Fitting a Helical Minibinder to a Hymenobacter Lipocalin

A binder for this lipocalin family protein from Hymenobacter faced a problem of mixed chemistry. The site spread across strands, loops and a short stretch of helix, with nonpolar side chains lying among acidic ones and exposed backbone. Covering such a surface means burying its greasy parts without stranding polar groups away from water. All structures and effects described here came from computational prediction, and no binding was measured.

Target sequence: MYRTRTQAILLSCLLLTTLLSSCDPSSCGCAPPPAPHVTAAQLLHKWQQSELQIGTPSVVVRDNDIKNRYAIEFRTDGTYTQTLLADNSTYTGTWMLMEPDNRMLHLTDQKGDIQEYTIISVSDQTLVYSRPNKAGQQEYYSFKLVY

The starting binder had 63 residues, forming two helices joined by a loop: VKKLTKAEREEIKAEHRRIGKEMFALLNEEGQLPEPTDEGYSPEARALKREVERLYYRLKYSQ

The predicted pose of the binder on its target:
């Protein structure tokens, strides 16, 4: 698990994502399009990791090949439960969405350590969030909805 | 930027967790989700969220 704190926020502002992308290249000083809003309600499901993508050129690992593969459930009371699929061990904490752009996800564990992710996309079926690793490479965590 | 000692850092983490629990309890009581904005929160819930954010930024810039 985890120990990427303040550097992760600075790195997650970098442009591997499309958060600031759609400026018309003509010579205007245009604002980028508004990032899609993520709402807390969109996360209120159980999600099972289906893919981990690391680095450039990227290495993609799927399903049971993912080391430390987990499920995570977000609840209305602001808690989460993360379950490691290999041994069903569970880890609990609290979650919140942060500005800017409603895309910063904070997971605060029982020790008070904060894991910071950028939500890349969320739909009725999929969730993707990312963070840099210790080597500065972006890791993308992709999840599918658990019914 | 002044670095925090390990003991100071642990104190701030404990306070962040304590105030965060208070904030979540109040939000749940008020029927609110932990949204990115605080529009629609009571003044008390907004103040708790602001304090959670302050403590988070203090931890972030102390490393």
């Amino acid at each position: 698990m985890y120990r990427t704190r303040t550097q992760a926020i600075l790195l997650s502002c970098l442009l591997l994502t499309t958060l600031l992308s759609s400026c018309d290249p003509s010579s205007c000083g245009c604002a980028p399009p508004p990032a899609p809003h993520v709402t807390a309600a969109q996360l209120l499901h159980k999600w099972q990791q289906s893919e981990l993508q690391i680095g450039t050129p990227s290495v993609v690992v799927r399903d049971n090949d993912i080391k430390n593969r987990y499920a995570i459930e977000f609840r209305t009371d602001g808690t989460y439960t993360q379950t490691l699929l290999a041994d069903n061990s569970t880890y609990t904490g609290t979650w919140m969405l942060m500005e800017p752009d409603n895309r910063m996800l904070h997971l605060t564990d029982q020790k008070g350590d904060i894991q910071e992710y950028t939500i890349i996309s969320v739909s009725d079926q999929t969730l993707v969030y990312s963070r840099p690793n210790k080597a500065g490479q972006q890791e993308y965590y992709s999840f599918k909805l658990v019914y | 930027v002044k670095k925090l000692t390990k003991a100071e850092r642990e104190e701030i983490k404990a306070e962040h967790r304590r105030i965060g629990k208070e904030m979540f309890a109040l939000l749940n009581e008020e029927g609110q989700l932990p949204e990115p904005t605080d529009e629609g929160y009571s003044p008390e819930a907004r103040a708790l969220k602001r304090e959670v954010e302050r403590l988070y930024y203090r931890l972030k810039y102390s490393q």

Each mutant was made from the best design so far, the incumbent, and compared with it.

The first mutation, L33G, removed a binder loop side chain that nestled among the target's Ala40, Ala41, Leu44 and Thr76. The predicted effect was negative. No reliable binding arrangement emerged, perhaps because glycine both vacated this largely nonpolar patch and loosened the loop.

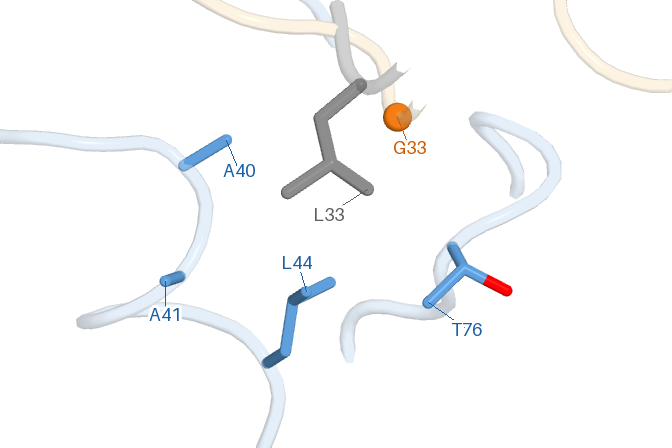
L33G beside target Ala40, Ala41, Leu44 and Thr76, with the old side chain gray, the new residue orange and the target's residues blue. In every panel, a dashed line is a polar contact in that particular model; the text counts only contacts that most of the models share.

L33A put a methyl group in place of the same leucine. It was expected to reduce affinity, and the binder's placement was again uncertain. Since alanine is less flexible than glycine, lost nonpolar bulk was the likelier explanation for both results.

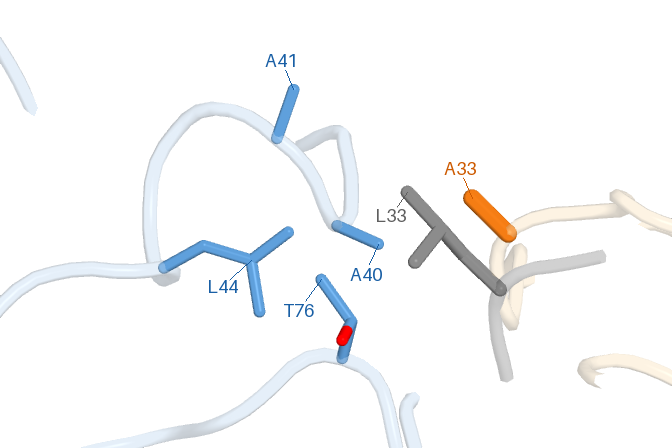
L33A with target Ala40, Ala41, Leu44 and Thr76.

Q63L replaced the binder's terminal glutamine, which had no lasting contact with the target. The predicted effect was neutral. Leucine found no partner either, and binder Pro36 lost its contact with target Asn102 at no apparent cost.

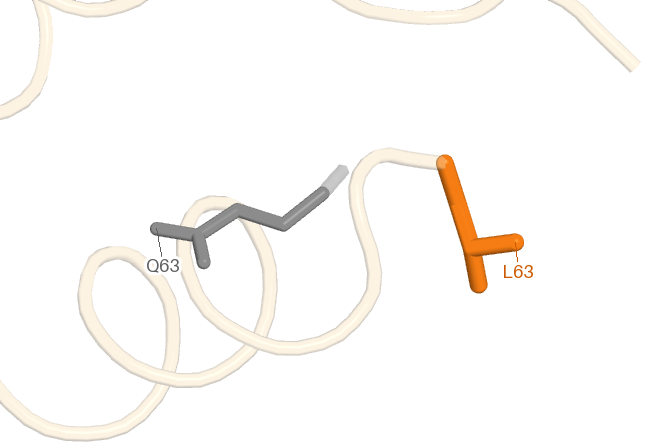
Q63L, with the old binder laid onto the new pose and no target residue close enough to draw.

E30Q neutralized a glutamate in the binder's first helix that also made no steady target contact. Expected affinity stayed about the same. The glutamine remained unengaged, suggesting that this charge mattered little.

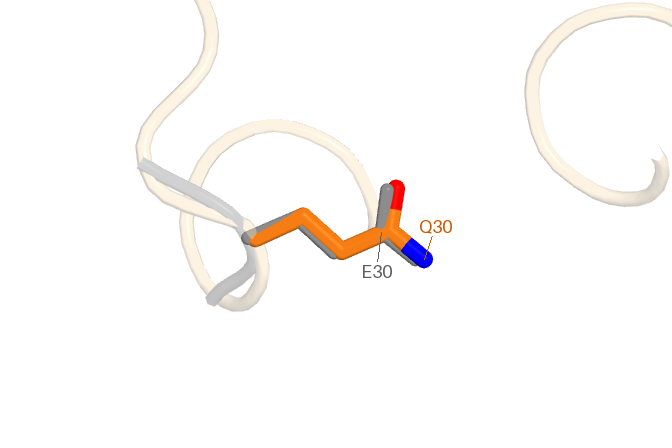
E30Q, with no target residue near enough to show.

Arg17, in the same binder helix, hydrogen-bonded to the backbone of target Gln110. Shortening it with R17T had no appreciable predicted effect. Threonine only grazed target Thr108 and Gly112, while binder Met23 gained contact with target Met96 and binder Tyr56 stopped resting against target Glu116. The arginine's hydrogen bond appeared dispensable.

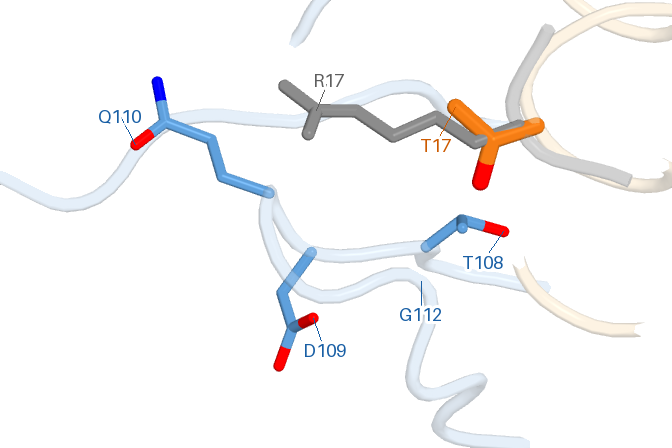
R17T with target Thr108, Asp109, Gln110 and Gly112.

K13R exchanged one positive side chain for another in the first helix, where binder Lys13 lay against target Gly112 and formed a salt bridge with Asp113. The mutant was expected to bind less tightly. It could not be placed with confidence, so the cause was unclear, though arginine's broader tip may have fitted poorly.

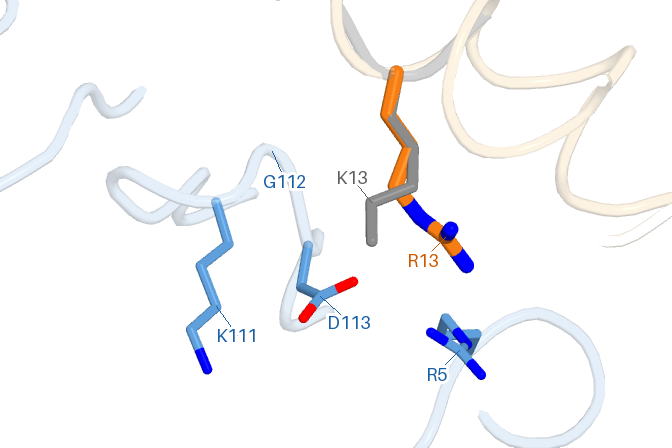
K13R laid onto the earlier design's pose, with target Arg5, Lys111, Gly112 and Asp113.

In the binder's second helix, E53Y replaced a glutamate that touched target Met98. The predicted effect was strongly positive, and this mutant became the incumbent. Tyrosine kept that contact, and an aromatic ring plausibly suited methionine better than a carboxylate did. Elsewhere, binder Met23 met target Met96, binder Glu35 settled against target Ala40, and binder Pro34 gained a backbone-to-backbone hydrogen bond with target Leu97.

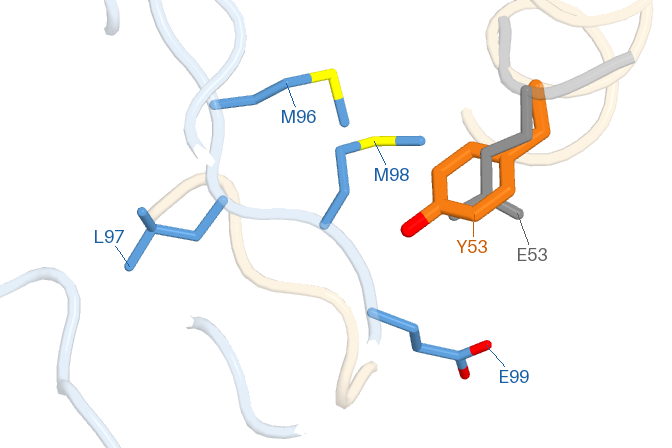
E53Y with target Met96, Leu97, Met98 and Glu99.

Y53F then removed the hydroxyl from this tyrosine beside target Met98. It was expected to reduce affinity sharply. Phenylalanine touched both Met96 and Met98, so a ring against methionine was evidently not enough. The hydroxyl seemed important, but the contacts did not reveal why.

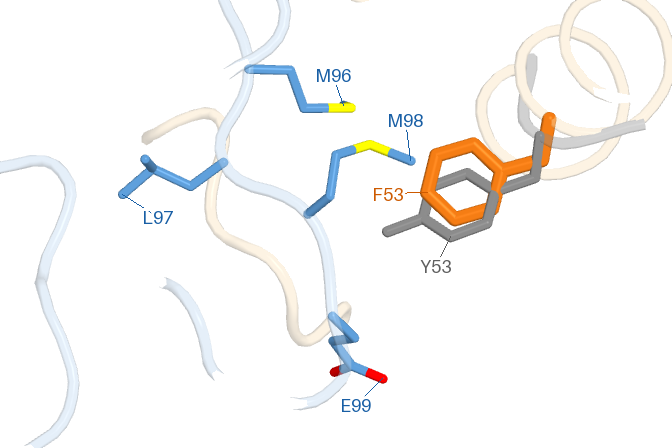
Y53F with target Met96, Leu97, Met98 and Glu99.

Y56I altered the next turn of that helix, where binder Tyr56 touched target Met98, His106, Ile114 and Glu116 and hydrogen-bonded to the glutamate. The predicted effect was negative. Isoleucine retained the other partners but lost Glu116, probably for want of reach and a hydroxyl. Binder His16 gained contact with target Thr108, while binder Pro36 left Met98.

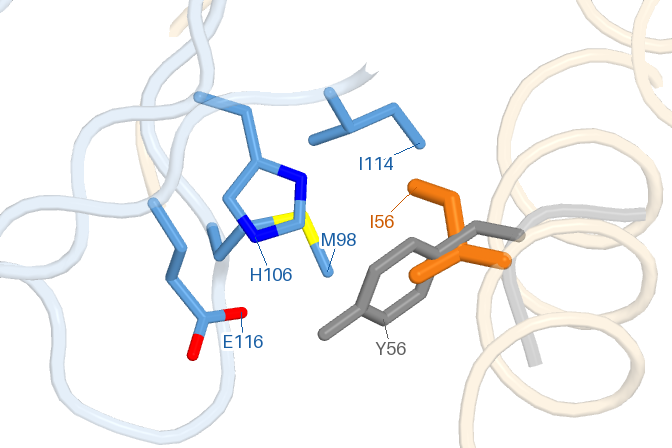
Y56I with target Met98, His106, Ile114 and Glu116.

F24N replaced a ring in the binder's first helix that lay across target Gly78, Thr94, Trp95 and Met96. This mutation was expected to enhance affinity greatly and joined E53Y in the incumbent. Asparagine touched only Gly78, hydrogen-bonding to its backbone, and binder Arg17 gained contact with target Thr108. Despite its broad contact, the phenylalanine may have been too bulky for the helix to seat well.

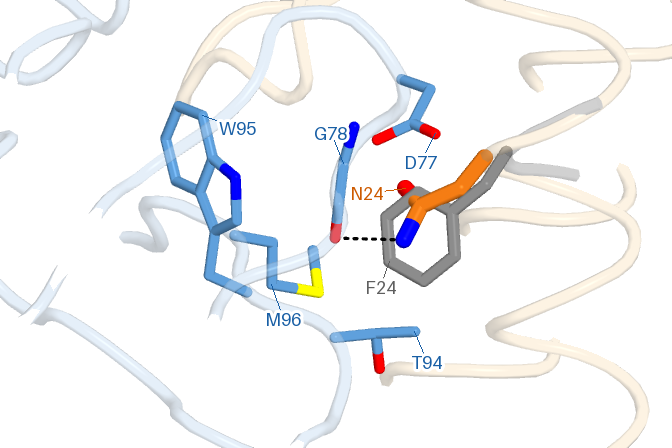
F24N with target Asp77, Gly78, Thr94, Trp95 and Met96.

In the binder's loop, P34T changed the proline that rested on target Trp95 and Met96 and shared a backbone hydrogen bond with Leu97. A large negative effect was predicted. The binder shifted, and threonine instead touched target Leu44 and bonded to Ala41, backbone to backbone. Binder Arg17 lost target Gln110, and new polar contacts elsewhere did not compensate. Proline's rigid ring had probably held the loop in register.

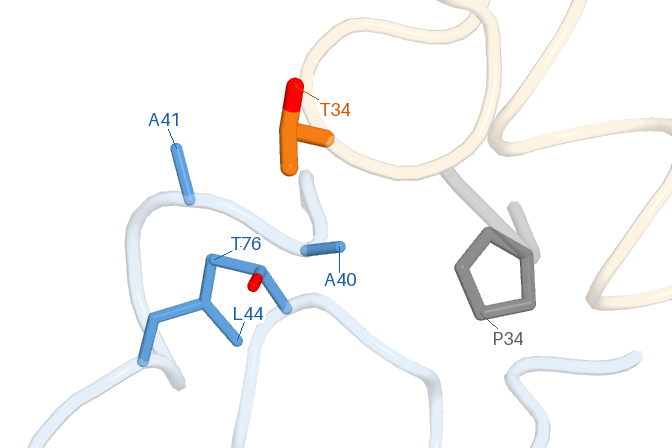
P34T, with the old binder laid onto the new pose, beside target Ala40, Ala41, Leu44 and Thr76.

E11A trimmed a first-helix glutamate of the binder that had no steady target partner. Predicted affinity was essentially unchanged. Alanine had no partner either, as befitted a position outside the interface.

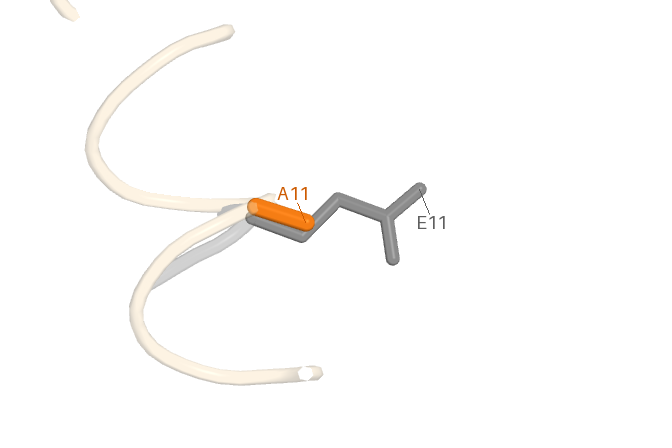
E11A, with no target residue close enough to draw.

Binder His16, farther along that helix, rested against target Thr108 and Ile114. The predicted effect of H16S was strongly negative. The model gave no dependable arrangement for the complex, and serine was probably too small to replace the ring against this strand surface.

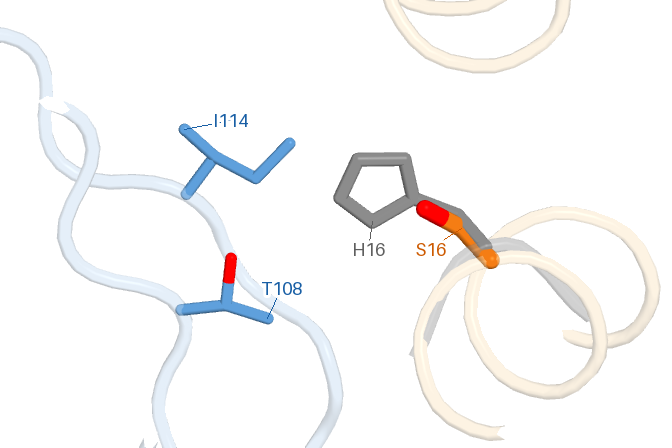
H16S with target Thr108 and Ile114.

T37N changed a binder loop residue that made no persistent target contact. The predicted effect was positive, and the mutation was carried forward. Asparagine made no such contact either, but nearby binder Glu35 gained a hydrogen bond to target Asn102. The benefit may have come indirectly, through the loop's shape.

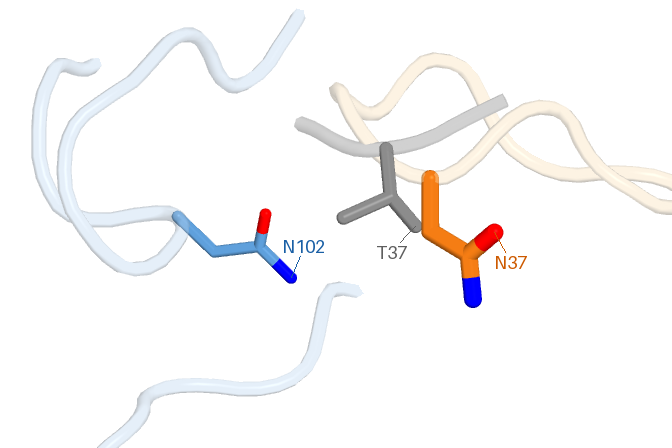
T37N with target Asn102.

K60E reversed the charge of a lysine in the binder's second helix that formed a salt bridge with target Glu116. Little change in affinity was expected. The bridge disappeared and binder Tyr56 no longer lay against Glu116, suggesting that the ion pair had added little, as is common where water screens charges.

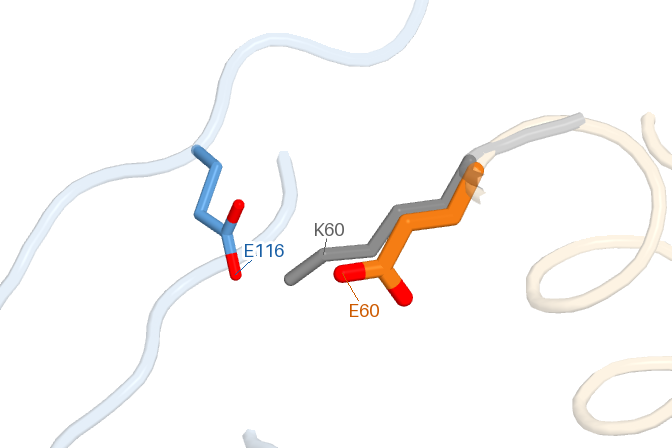
K60E with target Glu116.

R17Q revisited the binder arginine, which now touched target Gln110 and Gly112 and still bonded to the Gln110 backbone. The predicted effect was negligible. Glutamine hydrogen-bonded to the backbones of target Asp109 and Gln110 and stayed against Gly112. As with threonine, losing the positive charge seemed harmless.

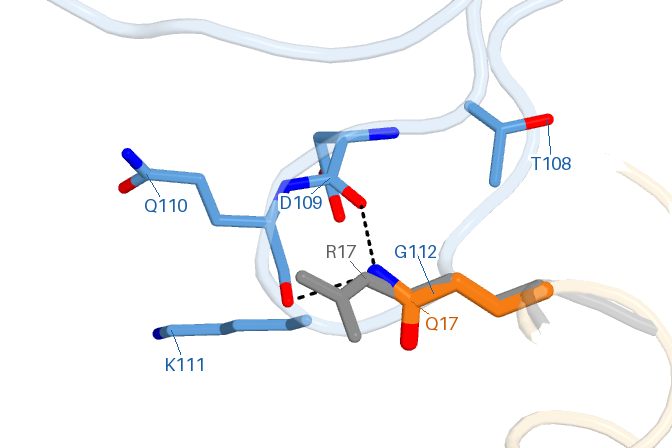
R17Q with target Thr108, Asp109, Gln110, Lys111 and Gly112.

H16L put a nonpolar side chain where the binder's histidine met target Ile114. It was expected to reduce affinity substantially. The binder adopted a different pose, with leucine only brushing target Gly112 and Ile114. Together with the serine result, this suggested a need for histidine's flat shape or polar nitrogens rather than bulk alone.

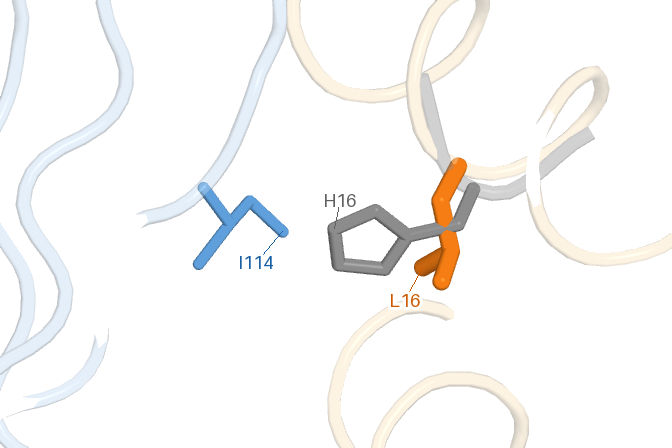
H16L, with the old binder laid onto the new pose, beside target Ile114.

N24L replaced the binder asparagine that hydrogen-bonded to the backbone of target Gly78. The mutant's predicted affinity was about the same as the incumbent's. Leucine touched target Gly78 and Thr94 without that bond. The earlier gain from F24N therefore probably owed more to removing the large ring than to adding a polar group.

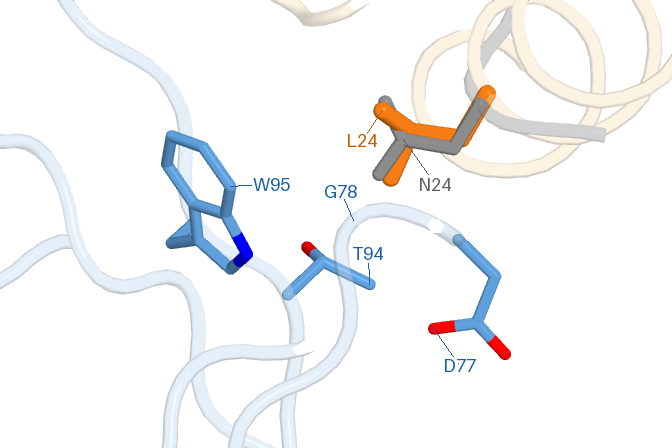
N24L with target Asp77, Gly78, Thr94 and Trp95.

Y56Q substituted a flexible amide for the binder tyrosine, which touched target Met98 and His106 and hydrogen-bonded to Glu116. The predicted effect was negative and large. In a changed pose, glutamine touched target Met96 and bonded to Thr108. Isoleucine had supplied only nonpolar surface and glutamine mainly polarity, so tyrosine's advantage likely lay in providing both.

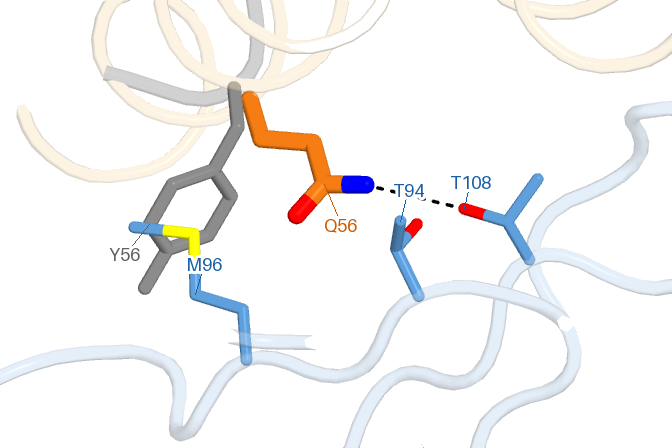
Y56Q, with the old binder laid onto the new pose, beside target Thr94, Met96 and Thr108.

The best design overall carried E53Y, F24N and T37N. Its interface was modelled with confidence, and its expected affinity was far higher than that of the starting binder.

Final sequence: VKKLTKAEREEIKAEHRRIGKEMNALLNEEGQLPEPNDEGYSPEARALKREVYRLYYRLKYSQ

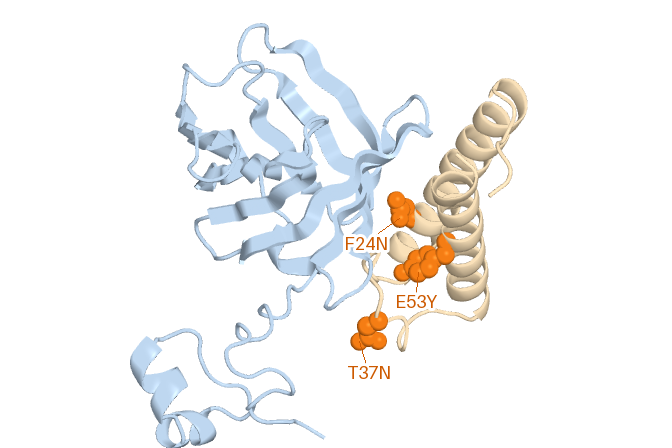
The whole final complex, with the target pale blue, the binder pale orange and the side chains that differ from the start as orange spheres.

Against this target, the predictions favored tyrosines at binder positions 53 and 56, the former over target Met96 and Met98, the latter spanning Met98, His106 and Glu116. In the binder's loop, they favored leucine at 33 for the patch around target Leu44, proline at 34 beside target Trp95, and asparagine over threonine at 37. In its first helix, they favored lysine at 13 for target Asp113, histidine at 16 against target Ile114, and a medium-sized side chain, polar or nonpolar, at 24 near target Gly78. Binder positions 11, 17, 30, 60 and 63 tolerated the changes tried. The predictions argued against shrinking the binder's Leu33, replacing its Pro34, His16 or Tyr56, placing phenylalanine at 24 or 53, and assuming that arginine could stand in for Lys13.